# Mutating a minibinder against lumazine synthase

The target is 6,7-dimethyl-8-ribityllumazine synthase from Pyrobaculum neutrophilum, an enzyme of riboflavin biosynthesis. The site lies across helices that expose a mixture of charged, polar and hydrophobic side chains.

Target sequence: MVRLALVVAEFNYDITSLMLQKAIEHARFLGAEVTYVVKVPGVYDIPMVLKDVVAKSDVDAVATLGAVIQGATKHDELVAQQAARKILDIAVEVDKPITLGIIGHGANRMQALERVEEYARRAVEAAVKLARRKKLLKDAKYSGATVYVE

The binder has 64 residues, arranged as β-strands followed by a helix.

Starting sequence: VVYLFKYEDDDGLELYVKPEKGGLYVLEIYHKGELKLDVIFASEEEAVEQAKIFKKDYEENRNV

All structures here are computed, and every verdict on binding is a prediction from a modeled interface, with nothing measured. Each design is made from the parent, the best sequence so far. The first parent is the starting sequence, which cannot be placed reliably on the target.

1. The first design carries I53Y, F54H and N61E, all in the binder's helix, and is predicted to impair binding. Neither it nor the parent settles into a trustworthy position, so there are no contacts to explain the difference. The mutations are dropped.

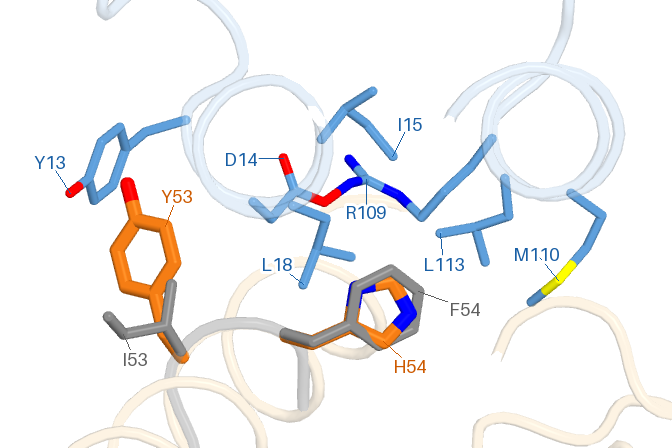
F54H and I53Y, with old side chains in gray, new ones in orange, and target residues including Tyr13, Asp14, Arg109 and Met110 in blue. Dashes in these pictures mark polar contacts in a single prediction; the text counts only contacts that most of the models share.

2. Swap in V39Y and F41S, on the fourth strand, and the predicted binding ends up weaker. The placement is still uncertain, which leaves no structural account of the loss. The starting sequence remains the parent.

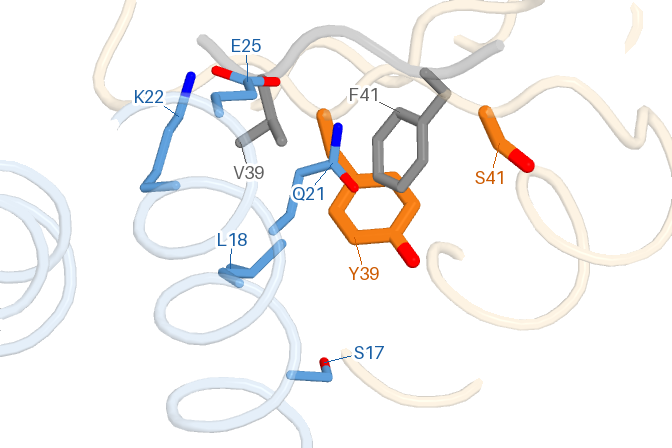
V39Y and F41S with target Ser17, Leu18, Gln21, Lys22 and Glu25.

3. For D57A and N61D, a helical turn apart, the prediction is far better binding. The binder now has a credible position, with its Ala57 against target Asp14 and its Asp61 making a salt bridge to target Arg109. An aspartate at 57 would presumably repel Asp14, so moving the negative charge along the helix may trade a repulsion for an attraction. The two contributions cannot be separated, and both mutations pass into the new parent.

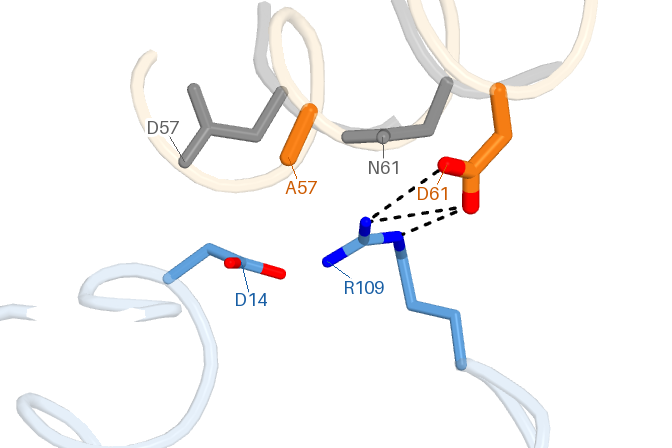
D57A and N61D with target Asp14 and Arg109.

4. Modeled here are I29V and H31I on the third strand and A57H in the helix, and they appear to impair binding severely. In the parent, these three positions touch target Leu113, Met110 and Asp14, respectively. With the mutations, the binder no longer docks convincingly. A shorter side chain at 29, a lost ring at 31 or an awkward ring at 57 could each be responsible. None is kept.

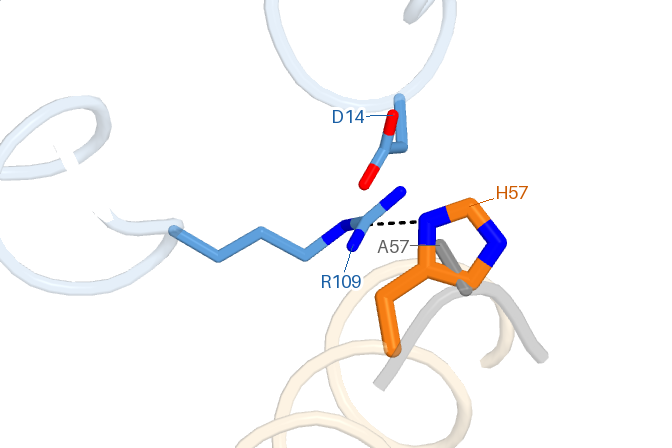
A57H with target Asp14 and Arg109.

5. Put in F41Y on the fourth strand, with I53L and Y58W in the helix, and the design is predicted to bind more strongly. Each position keeps its partners: binder Tyr41 lies against target Gln21, binder Leu53 against target Tyr13 and Asp14, and binder Trp58 against target Met110. The binder's Ala57 now also reaches target Arg109. This suggests a closer fit at existing contacts, perhaps with the broad indole covering the methionine better, though no single mutation can take the credit. This becomes the parent.

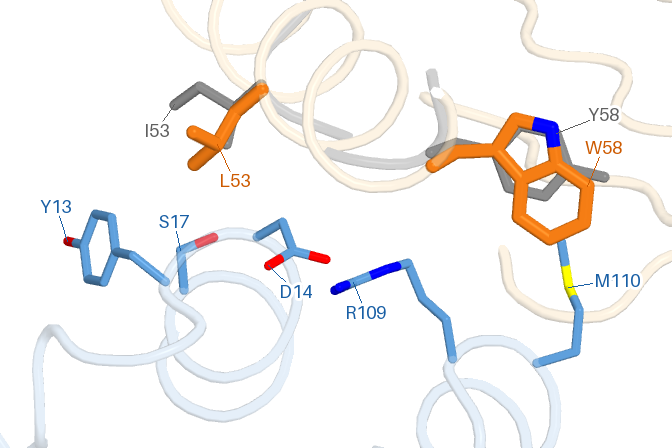
I53L and Y58W with target Tyr13, Asp14, Ser17, Arg109 and Met110.

6. For I40Q and A57Q, the computed verdict is no real difference. Binder residue 40, on the fourth strand, keeps its backbone hydrogen bond to target Gln21, an interaction that need not depend on its side chain. Glutamine at binder position 57 meets target Asp14 and Arg109 as alanine does, so there seems to be room for a longer, flexible, neutral residue. The parent stays.

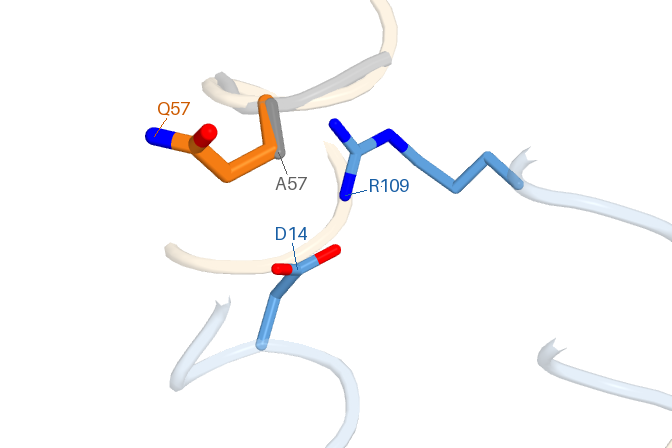
A57Q with target Asp14 and Arg109.

7. This model combines A57R, W58F and D61W in the helix, and binding is predicted to suffer badly. Binder Arg57 still touches target Asp14 but brings a positive charge close to target Arg109, while binder Trp61 gives up the salt bridge and only grazes that arginine. Binder Phe58 stays on target Met110, and binder Leu37 loses target Leu113. Replacing attraction with repulsion around Arg109 is a likely cause, and the design is discarded.

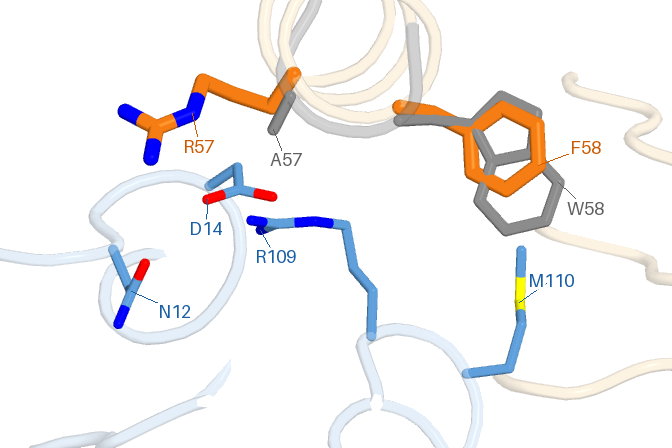
A57R and W58F with target Asn12, Asp14, Arg109 and Met110.

8. Bring in L37Y on the fourth strand and F54W in the helix, and the modeled binding comes out weaker. Binder Trp54 keeps the phenylalanine's contacts with target Arg109, Met110 and Leu113, adds target Asp14 and Ile15, and hydrogen-bonds to the Asp14 backbone. Binder Val64 also picks up target Ala72. The strand pays, however: binder Tyr37 lacks the leucine's contact with target Lys22, binder Asp38 loses its backbone hydrogen bond to that lysine, and binder Lys36 no longer rests on target Leu113 and Glu114. The larger rings may be wedging the strand away. The parent is retained.

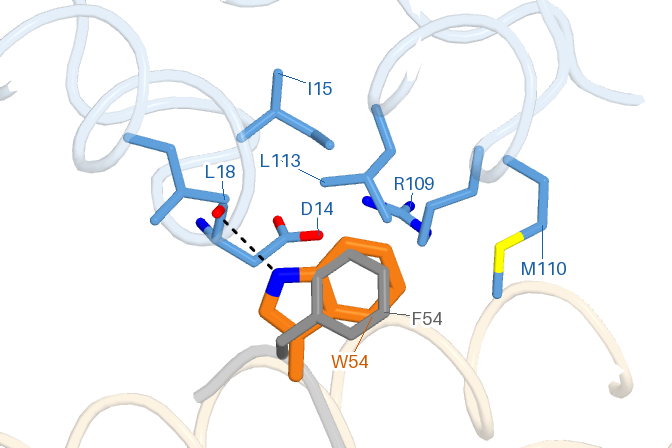
F54W with target Asp14, Ile15, Leu18, Arg109, Met110 and Leu113.

9. With K36I on the fourth strand and W58K in the helix, the prediction is worse binding. Binder Ile36 still touches target Leu113 and Glu114 but cannot make the lysine's salt bridge to the glutamate. Binder Lys58 keeps target Met110 and now also lies against target Arg109, a poor neighbor for a positive charge. New contacts from binder Leu13 to target Met110 and binder Phe54 to target Ile15 apparently do not compensate. Neither mutation is carried forward.

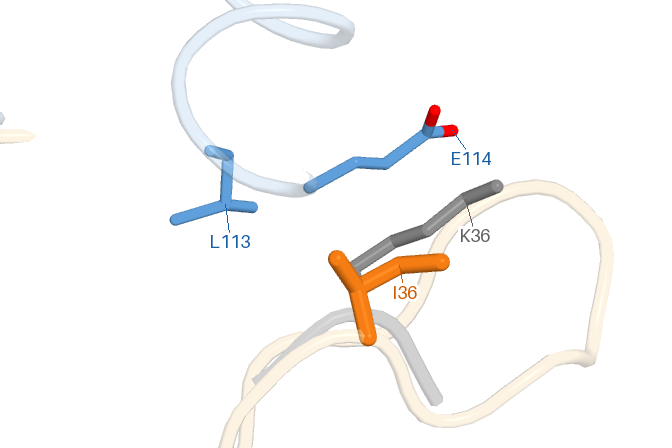
K36I with target Leu113 and Glu114.

10. When H31Y, W58A and D61Y are modeled together, they appear to weaken binding greatly. Binder Tyr31 holds the histidine's contact with target Met110, but binder Ala58 loses that methionine and only brushes target Arg109. Binder Tyr61 forfeits the salt bridge and finds no lasting partner. Elsewhere, binder Phe54 leaves Met110 and binder Ala57 leaves Arg109, while new contacts form at target Leu18 and Lys22. The binder seems to shift as its helix loses hold, and the parent stands.

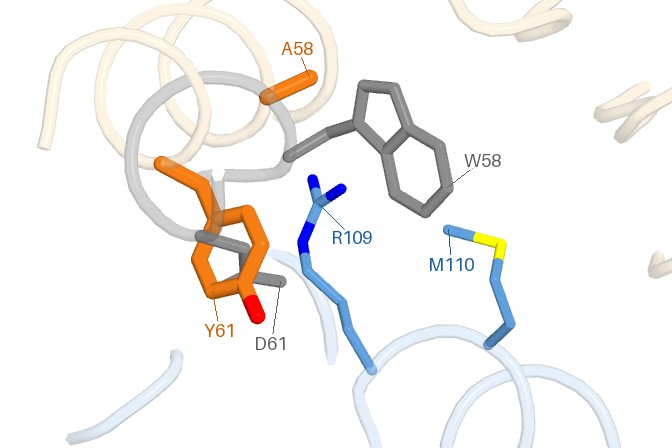
W58A and D61Y with target Arg109 and Met110.

11. Swap in Y25F on the third strand and Q50N in the helix, and the expected binding is stronger. Binder residue 25 has no persistent contact with the target in either form, and binder Asn50 hydrogen-bonds to target Ser17 just as glutamine does. The contacts therefore do not explain the gain, although a shorter amide might cost less to hold in place. Both mutations join the parent.

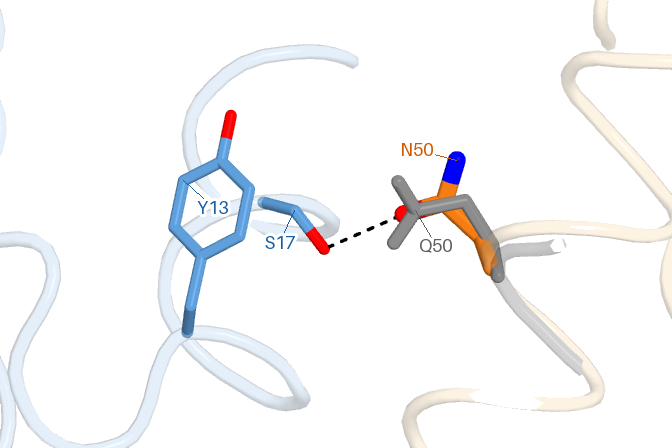
Q50N with target Tyr13 and Ser17.

12. For H31K and W58I, the computed outcome is worse. Binder Lys31 still touches target Met110, but binder Ile58 trades that methionine for target Arg109, and binder Lys36 stops packing against target Leu113 and Glu114. The extra contacts of binder Leu13 and Phe54 seen in design 9 return, again without rescuing the design. Losing the indole on Met110 plausibly contributes, though the new lysine may share the blame. The parent is unchanged.

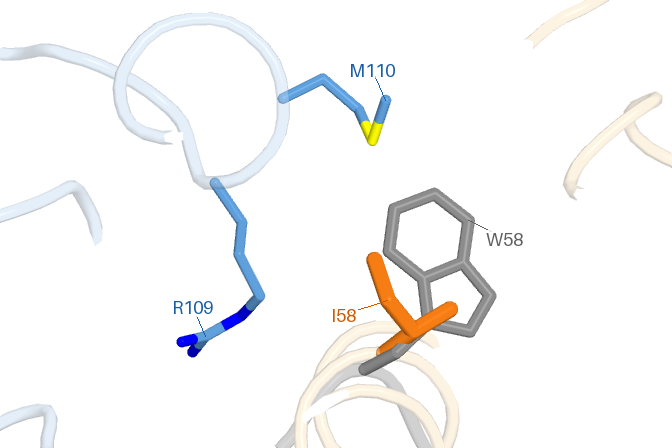
W58I with target Arg109 and Met110.

13. Modeled in this case are Y3K, in a loop, and K18M, on the second strand, and they appear to leave binding about the same. Neither binder position engages the target steadily before or after, which fits the outcome. They are not adopted.

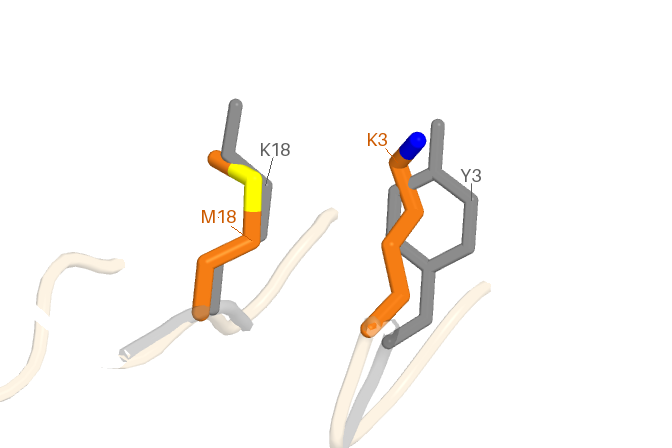
Y3K and K18M, with no target residue near enough to be drawn.

14. Introduce K18M, the loop mutation G22D and I40Y, and the design is predicted to bind much like the parent. Binder residues 18 and 22 stay out of the interface, and binder Tyr40 preserves the backbone hydrogen bond to target Gln21, again suggesting that this side chain matters little. Binder Asp61 loses its packing against target Arg109 at no evident net cost. The parent is kept.

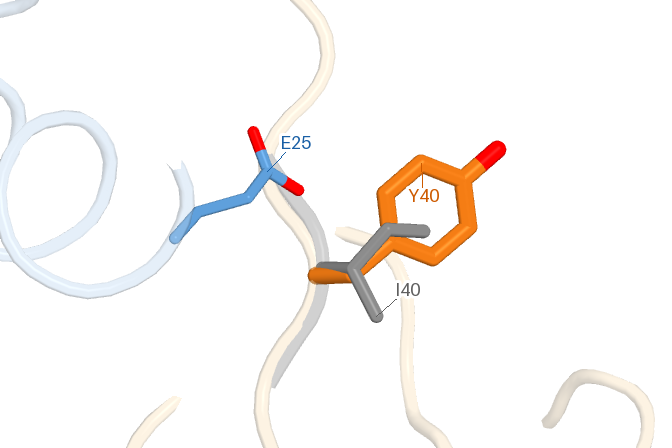
I40Y with target Glu25.

15. For L53I and A57G, both in the helix, the prediction is weaker binding. Binder Ile53 keeps target Tyr13 and Asp14. Binder Gly57 exchanges alanine's packing on target Asp14 and Arg109 for a backbone hydrogen bond to the arginine, which binder Trp58 now also touches. The missing methyl group may matter, and both new residues favor a helix less than those they replace. Neither is kept.

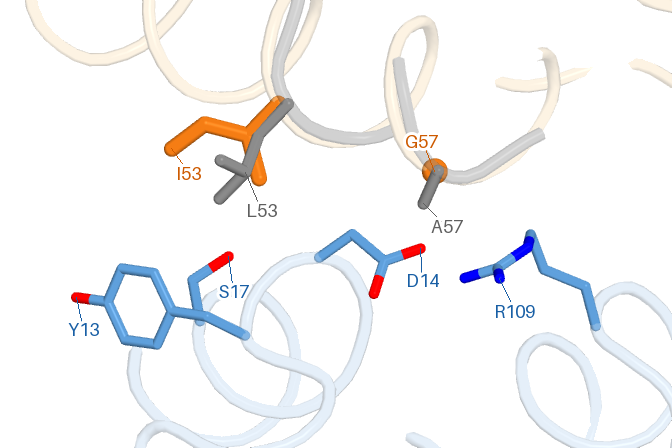
L53I and A57G with target Tyr13, Asp14, Ser17 and Arg109.

The best overall is design 11, which carries Y25F, F41Y, Q50N, I53L, D57A, Y58W and N61D. Its interface is modeled with confidence, and it is predicted to bind far better than the starting sequence.

Final sequence: VVYLFKYEDDDGLELYVKPEKGGLFVLEIYHKGELKLDVIYASEEEAVENAKLFKKAWEEDRNV

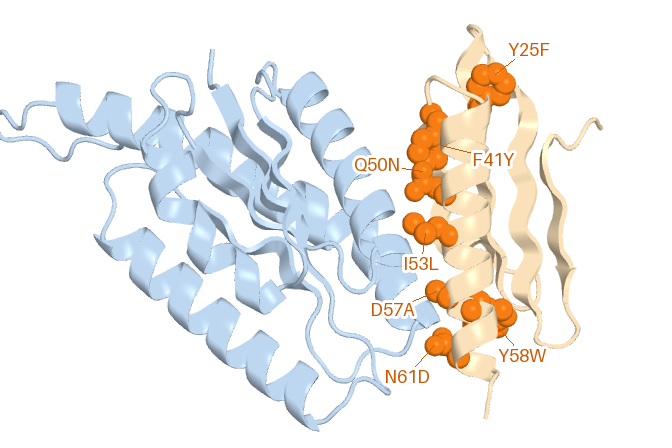
The final complex, with the target in pale blue, the binder in pale orange and the side chains that differ from the start as orange spheres.

The predictions favor a binder whose helix complements the charges of target Asp14 and Arg109, with aspartate at binder position 61 for the salt bridge and a neutral alanine or glutamine at 57. Along the same helix, they favor Trp58 on target Met110, Phe54 against target Met110 and Leu113, Leu53 on target Tyr13, and Asn50 hydrogen-bonded to target Ser17. Because the mutations always come in groups, these individual preferences are inferences.

On the sheet, the favored design sets binder Ile29 and Leu37 against target Leu113, binder His31 against target Met110, and binder Lys36 in a salt bridge with target Glu114. Binder residues 38 to 41 hold target Gln21 and Lys22 through packing and backbone hydrogen bonds, and position 40 accepts quite different side chains. The predictions argue against a charge, histidine or glycine at 57, replacing the tryptophan at 58, enlarging 37 and 54 together, and giving up either salt bridge.